The target is Ragulator complex protein LAMTOR5: MESVLEKHLDDTMKSPGVMGVLCTDSHGLNLGSRGTLTEKHAGVVSVLAAQATQLSPDPMDVPVVCLESDNGNILIMKHSDITVAMHKVSS

The starting binder is a nanobody, numbered sequentially along its chain: QVQLVESGGGLVQAGGSLRLSCTASGYTESIYATAWYRQAPGKERELVAAIYKDGSTYYADSVKGRFTISRDNTKNTVSLQMDSLKPEDTAVYYCNARSVDLGRIETSKFWGQGTQVTVSS

Folding the sequences together gives this model.
């Protein structure tokens, strides 16, 4: 899994306010990360995204989990057996 | 931006068939799923069938075995073949497309204007 994913991670880190990014598979395996999000977070991020899908009444929905804190926001989404997390500064 | 145009609705007798079509235009590469919803008067809109980018499908229990969703990628068209129609299938049918931007962690929904299906007894 080569330069395409790594380039997307690098490009994501260039977006304003992004401090970290992490991508995992459906089993919580770290597929790549940058910045404040690391392999240590892959398991918990994957679990949070998977559990969040159970809250949606419409099976077509792809929920976004947003964790707000004094250290910014962590956005988490699962799509197509890939989970992406992004750590952003607060607006 | 994605635009959806439905066609194929109409009046049909019970036991008959109709084929609905939904043609997408615009930034269609980000669409991960296309679905048909329906809404009868006085009822909530309900999911009828969906087809995902990987080809997997979903059907509501009320239509399984009678409806078939399919996709033609060369025409950016998703179709719903509706066979063995019943009066309770009478509704406005809406095409819905769902997209995701993983880099921004954003989702979007796009709706067509709807097409009337009326099944007479």
């Amino acid at each position: 899994m080569e330069s395409v994913l790594e380039k997307h991670l690098d490009d994501t880190m260039k977006s304003p306010g992004v401090m970290g990014v992490l991508c995992t598979d459906s089993h919580g395996l770290n597929l790549g990360s940058r910045g404040t999000l690391t392999e240590k977070h892959a398991g918990v991020v994957s679990v949070l995204a998977a559990q969040a899908t159970q809250l949606s009444p419409d099976p077509m929905d792809v929920p976004v989990v947003c964790l707000e804190s004094d250290n910014g926001n962590i956005l988490i989404m699962k799509h197509s057996d890939i989970t992406v997390a992004m750590h952003k500064v607060s607006s | 931006q994605v635009q959806l145009v439905e066609s194929g609705g109409g009046l049909v007798q019970a036991g008959g068939s109709l084929r609905l079509s939904c043609t997408a235009s615009g930034y269609t590469e980000s669409i991960y799923a296309t679905a048909w919803y329906r809404q009868a008067p006085g009822k909530e809109r309900e999911l009828v069938a969906a087809i995902y980018k990987d080809g997997s499908t979903y059907y509501a229990d009320s239509v399984k075995g009678r409806f078939t969703i399919s996709r033609d990628n060369t025409k950016n068209t998703v179709s719903l073949q509706m066979d063995s129609l019943k009066p309770e299938d009478t509704a406005v049918y809406y095409c819905n497309a769902r997209s995701v931007d993983l880099g921004r962690i954003e989702t979007s929904k796009f709706w067509g204007q709807g097409t009337q299906v009326t099944v007479s007894s």

All structures and outcomes here come from comparing computed predictions, and none is measured.

## Lysine at 50

After the Ala50Lys mutation, does predicted binding to the target go down?

Yes, it falls far below that of the starting design, which is the reference until a candidate improves on it. Ala50, in the binder's CDR2 loop, rests against target Met60, and with lysine there the binder has no reliable placement. A long, charged side chain probably fits poorly beside that methionine.

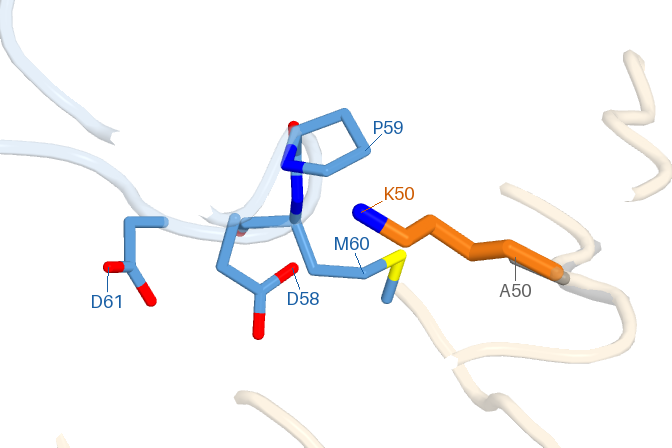
Ala50Lys is overlaid on the reference pose, with the old side chain gray, the new one orange, and target Asp58, Pro59, Met60 and Asp61 blue. Each close-up shows one of several predicted models, with close polar atoms joined by dashes; the description keeps to bonds found in a majority of the models.

## Asparagine at 101

Is the Asp101Asn candidate predicted to be better, worse or tied?

It is about tied, so the reference stays. Both aspartate and asparagine at this CDR3 position only graze target Met77, suggesting that the negative charge matters little here.

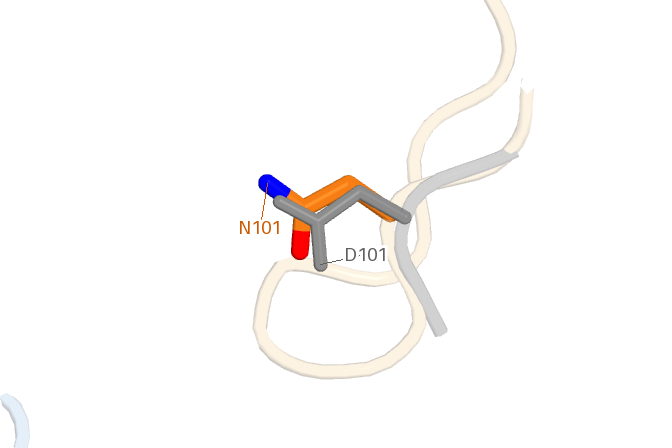
Asp101Asn is shown with no target residue near enough to draw.

## Glutamine at 102

True or false: relative to the reference, Leu102Gln is predicted to favor binding?

False; it is predicted to disfavor binding strongly. Leu102 in CDR3 lies against target Met77 and Val84, while the candidate cannot be placed with confidence. Glutamine's polar amide is probably a poor partner for these hydrophobic side chains.

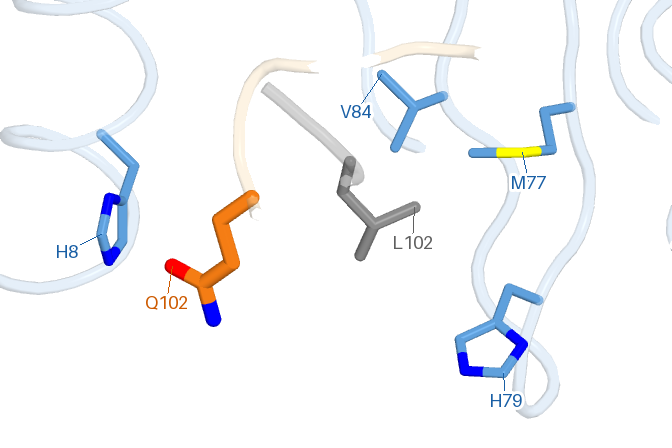
Leu102Gln is overlaid on the reference pose near target His8, Met77, His79 and Val84.

## Isoleucine at 50

Does Ala50Ile lower predicted binding?

Yes, sharply. Isoleucine is hydrophobic and might seem to suit target Met60, which the CDR2 alanine touches, yet no dependable complex emerges. Since lysine also fares badly, limited room is a likelier explanation than charge alone.

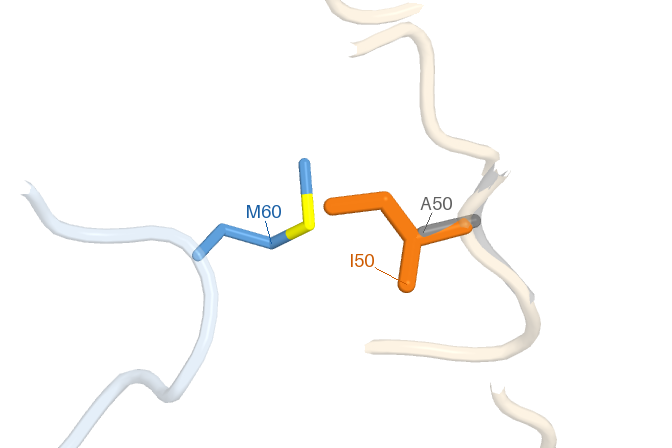
Ala50Ile is overlaid on the reference pose beside target Met60.

## Positions 103, 105 and 106

Which describes the prediction for Gly103Asp, Ile105Pro and Glu106Trp together: better, worse or a tie?

Much worse, with an uncertain pose. Of these CDR3 residues, Gly103 and Glu106 only skim the target, but Ile105 nestles among target Val64, Leu75, Met77, Val84, Ala85 and Met86. Proline could uncover that hydrophobic patch and bend the loop, although its effect cannot be separated from the others.

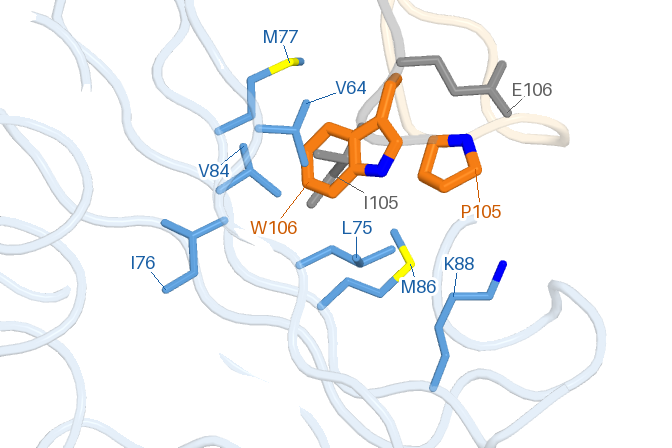
Ile105Pro and Glu106Trp appear with target residues including Val64, Leu75, Met77 and Met86.

## Positions 52, 102 and 105

True or false: combining Tyr52Phe, Leu102Gln and Ile105Gly should favor binding in the model?

False; modelled binding is far weaker, and the binder's position is unresolved. Tyr52 in CDR2 only brushes target Pro59 and Met60, whereas Leu102 and Ile105 in CDR3 both cover target Met77 and Val84. Leu102Gln is damaging alone, so this result says little about the phenylalanine.

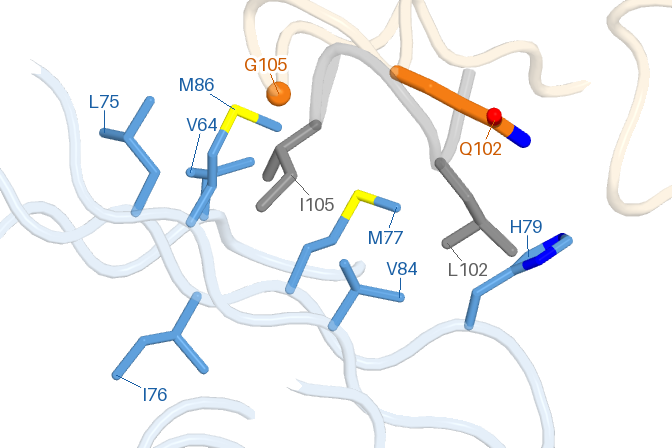
Ile105Gly and Leu102Gln appear with target residues including Leu75, Met77 and Val84.

## Glycine at 105

With Ile105Gly alone, does predicted binding drop?

Yes, it drops steeply. Glycine removes the CDR3 side chain that covers the target's strands around Leu75, Met77 and Met86, and no convincing pose remains. Lost hydrophobic contact is a likely cause, perhaps compounded by a floppier loop.

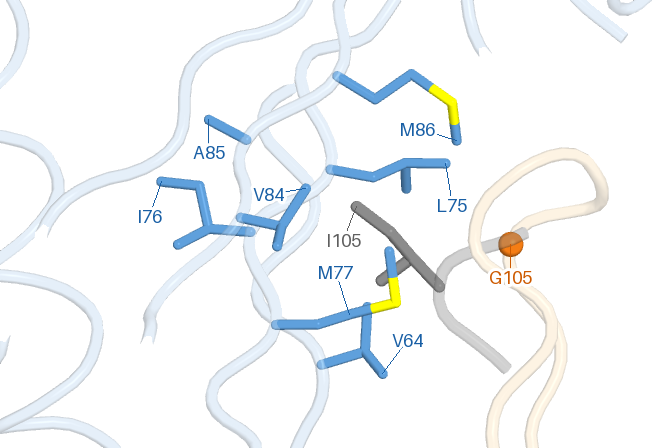
Ile105Gly is shown against the target patch that includes Val64, Leu75, Met77 and Met86.

## Positions 50, 98 and 105

Does a candidate with Ala50Leu, Arg98Asn and Ile105Pro come out better, worse or tied in the prediction?

Far worse, and its contacts cannot be read reliably. In the reference, Arg98 in CDR3 forms salt bridges with target Asp58 and Asp61, which neutral asparagine cannot make. Leucine may also crowd target Met60, and proline may disturb the hydrophobic contacts of binder position 105, so no single mutation takes the blame.

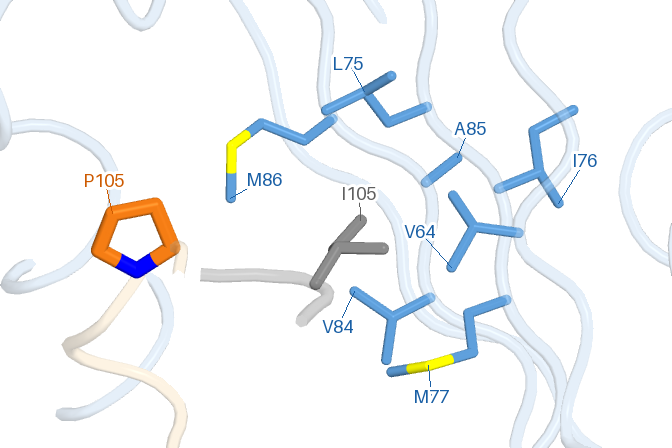
Ile105Pro is overlaid on the reference pose near target Val64, Leu75, Met77 and Met86.

## Positions 52, 100 and 103

True or false: Tyr52Phe, Val100Arg and Gly103Arg together are expected to favor binding?

False; they are expected to disfavor it. Val100 in CDR3 sits against target Met77 and His79, while binder Tyr52 and Gly103 make only glancing contact. A large, charged arginine may not suit the valine's place, but the pose is uncertain and the mutations' effects are entangled.

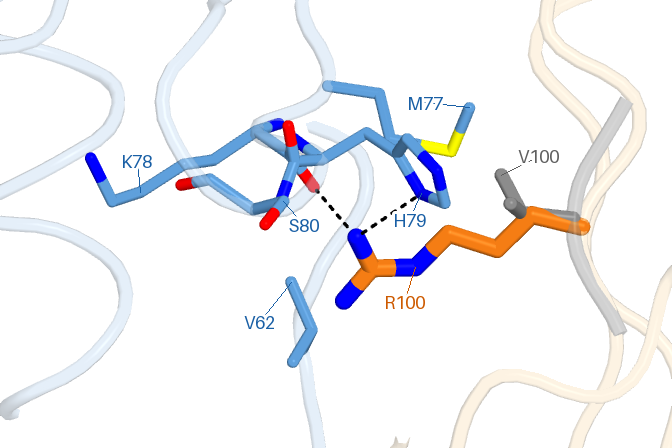
Val100Arg appears with target residues including Val62, Met77 and His79.

## Isoleucine at 98

After Arg98Ile, does computed binding go down?

Yes, it goes down, and the binder lacks a trustworthy placement. Besides pairing with target Asp58 and Asp61, this CDR3 arginine leans on target Met60 and hydrogen-bonds to its backbone. Isoleucine offers neither a charge nor a side-chain hydrogen bond donor, which probably explains the loss.

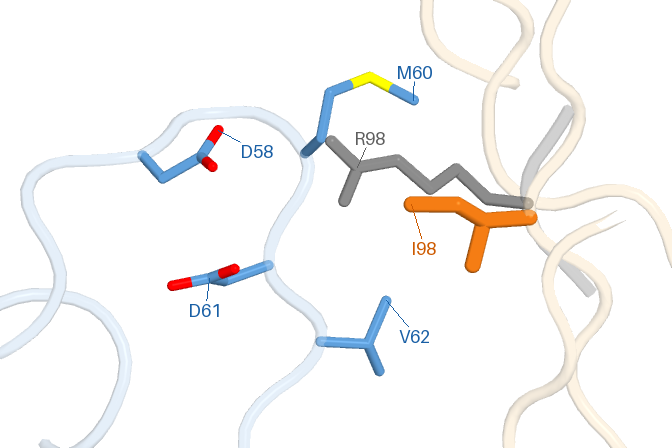
Arg98Ile is shown with target Asp58, Met60, Asp61 and Val62.

## Phenylalanine at 107

Better, worse or tied: how is Thr107Phe predicted to fare?

Much worse. Thr107 in CDR3 touches target Val62, and the candidate yields no clear bound arrangement. Although phenylalanine can pair well with valine, its ring may be too bulky for this spot.

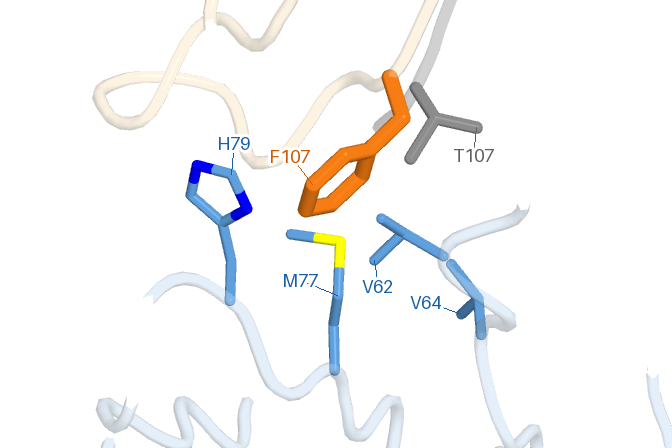
Thr107Phe is overlaid on the reference pose near target Val62, Val64, Met77 and His79.

## Positions 32, 104 and 105

True or false: Tyr32Arg, Arg104Trp and Ile105Ser improve predicted binding over the reference?

False; predicted binding is much poorer, with no dependable pose. Tyr32 in CDR1 hydrogen-bonds to the backbone of target Met60 and lies against target Val62 and His79. In CDR3, Arg104 scarcely reaches target Met86, while Ile105 covers the hydrophobic patch. Losing the aromatic ring and putting a small, polar serine on that patch could both contribute.

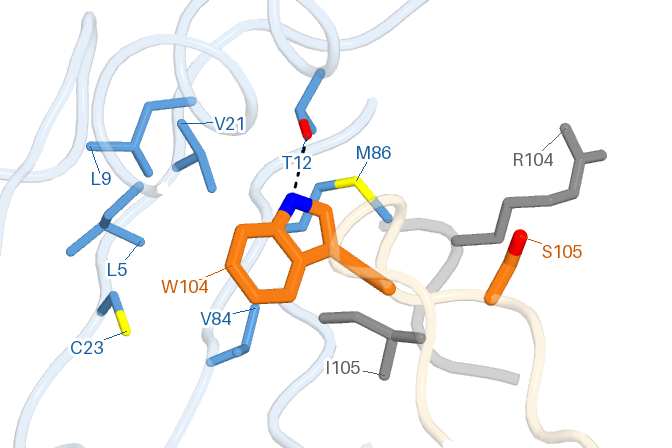
Ile105Ser and Arg104Trp appear with target residues including Leu9, Thr12, Val84 and Met86.

## Positions 98, 102 and 105

Does predicted binding fall when Arg98Ile, Leu102Tyr and Ile105Val are combined?

Yes, it falls a long way, and the binder's placement is doubtful. These CDR3 mutations remove the arginine that pairs with target Asp58 and Asp61 and reshape the side chains over target Met77 and Val84. Arg98Ile hurts on its own, but the separate effects of tyrosine and valine are unknown.

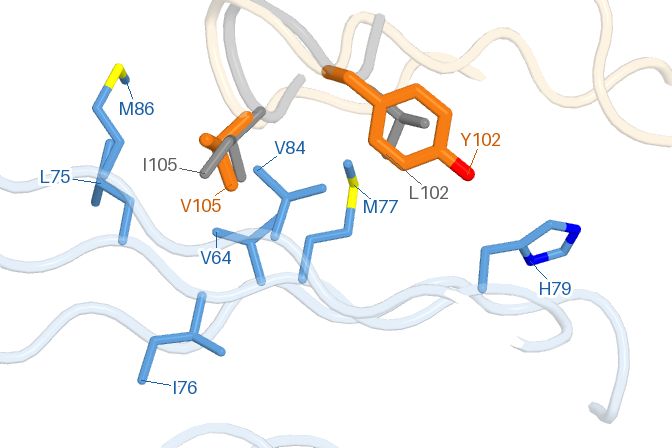
Ile105Val and Leu102Tyr appear with target residues including Leu75, Met77, His79 and Val84.

## Lysine at 98

Is Arg98Lys modelled as better than the reference, worse or level?

Far worse, with no reliable complex, even though the positive charge survives. Arginine's broad guanidinium group can donate hydrogen bonds in several directions. Lysine's shorter side chain and single amino group probably cannot engage target Asp58, Asp61 and the Met60 backbone together from this CDR3 position.

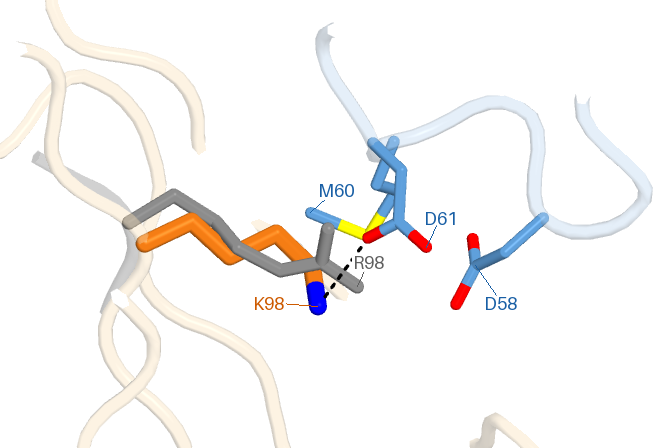
Arg98Lys is shown with target Asp58, Met60 and Asp61.

## Arginine at 103

True or false: Gly103Arg by itself is predicted to favor binding?

True, and this candidate becomes the reference. The CDR3 glycine hardly meets target Thr12 and Met86, whereas arginine reaches a target helix, resting on His8 and forming a salt bridge with Asp11. These additions seem to outweigh the contact that binder Leu102 loses with target Met77. The earlier setback involving Gly103Arg therefore probably stems from the mutations that accompany it there.

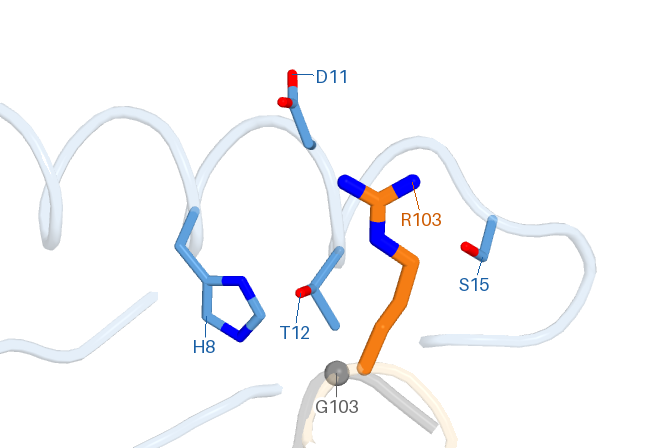
Gly103Arg is shown with target His8, Asp11, Thr12 and Ser15.

## Positions 100, 103 and 107

After Val100Ile, Arg103Glu and Thr107Arg, does predicted binding decline from the new reference?

Yes, greatly, and the pose becomes uncertain, so Arg103 is kept. Glutamate could repel target Asp11, the arginine's partner. The other CDR3 mutations add bulk where Val100 meets target Met77 and His79 and where Thr107 meets target Val62. Any of these changes may contribute.

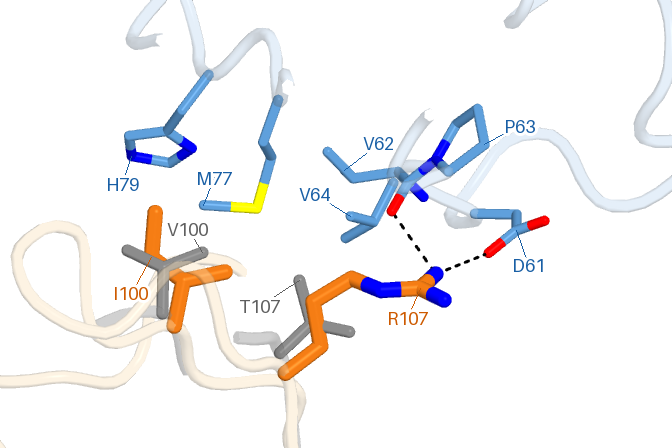
Thr107Arg and Val100Ile appear with target residues including Asp61, Val62, Met77 and His79.

## Positions 33, 52 and 105

Are Ala33Gly, Tyr52Trp and Ile105Val together predicted to be better, worse or tied?

Far better, and all three enter the reference. Trp52 in CDR2 presses against target Pro59 and Met60, which tyrosine only brushes, plausibly because its larger ring covers more nonpolar surface. Val105 in CDR3 keeps target Leu75, Met77 and Met86, gains Ile76, and gives up Val64, Val84 and Ala85. Gly33 in CDR1, like alanine, merely grazes target Met60.

Elsewhere, binder Leu102 regains target Met77, while the salt bridges from binder Arg103 to target Asp11 and from binder Lys109 to target Asp61 disappear. A better nonpolar fit may outweigh those losses, but no mutation can be credited alone.

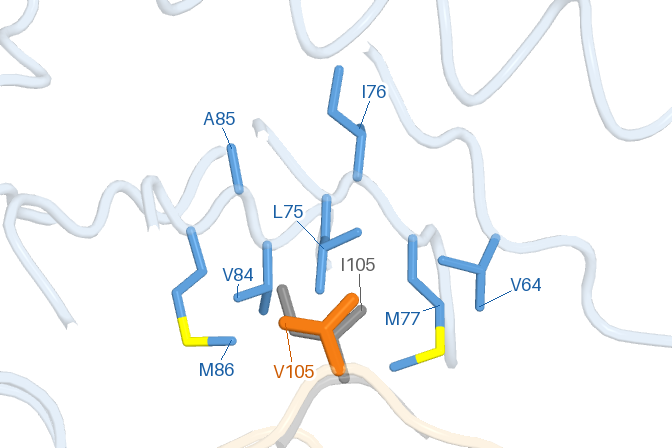
Ile105Val appears with target residues including Leu75, Ile76, Met77 and Met86.

## The resulting design

The best design overall carries Ala33Gly, Tyr52Trp, Gly103Arg and Ile105Val. It is predicted to bind far better than the starting nanobody, with moderate confidence in its modelled interface.

Its sequence is: QVQLVESGGGLVQAGGSLRLSCTASGYTESIYGTAWYRQAPGKERELVAAIWKDGSTYYADSVKGRFTISRDNTKNTVSLQMDSLKPEDTAVYYCNARSVDLRRVETSKFWGQGTQVTVSS

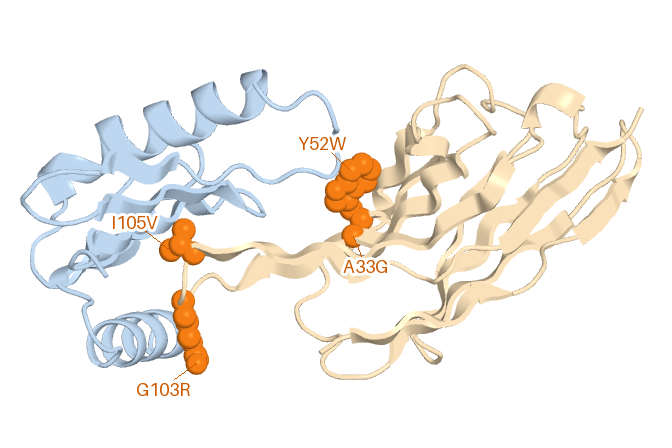
The whole final complex shows the target in pale blue, the binder in pale orange and the side chains that differ from the start as orange spheres.

## What does this target want from a binder?

The predictions favor surrounding the target loop from Asp58 to Val62. Binder Arg98 pairs with its aspartates, Tyr32 and framework Tyr37 supply hydrogen bonds, and Ala35, Leu47, Ala50, Trp52 and Tyr58 enclose target Pro59 and Met60. Binder position 50 does best small, while position 52 accommodates a large aromatic ring.

Over the target's strands around Met77, the predictions favor aliphatic side chains at binder positions 100, 102 and 105, with compact Thr107 beside target Val62. Arginine at binder position 103 helps as a single mutation, although its salt bridge does not persist. Binder Gly33, Trp52 and Val105 are supported only as a set.

In the binder, the predictions argue against bulk at 50 or 107, glutamine at 102, removing the side chain at 105, and replacing Arg98, even with lysine.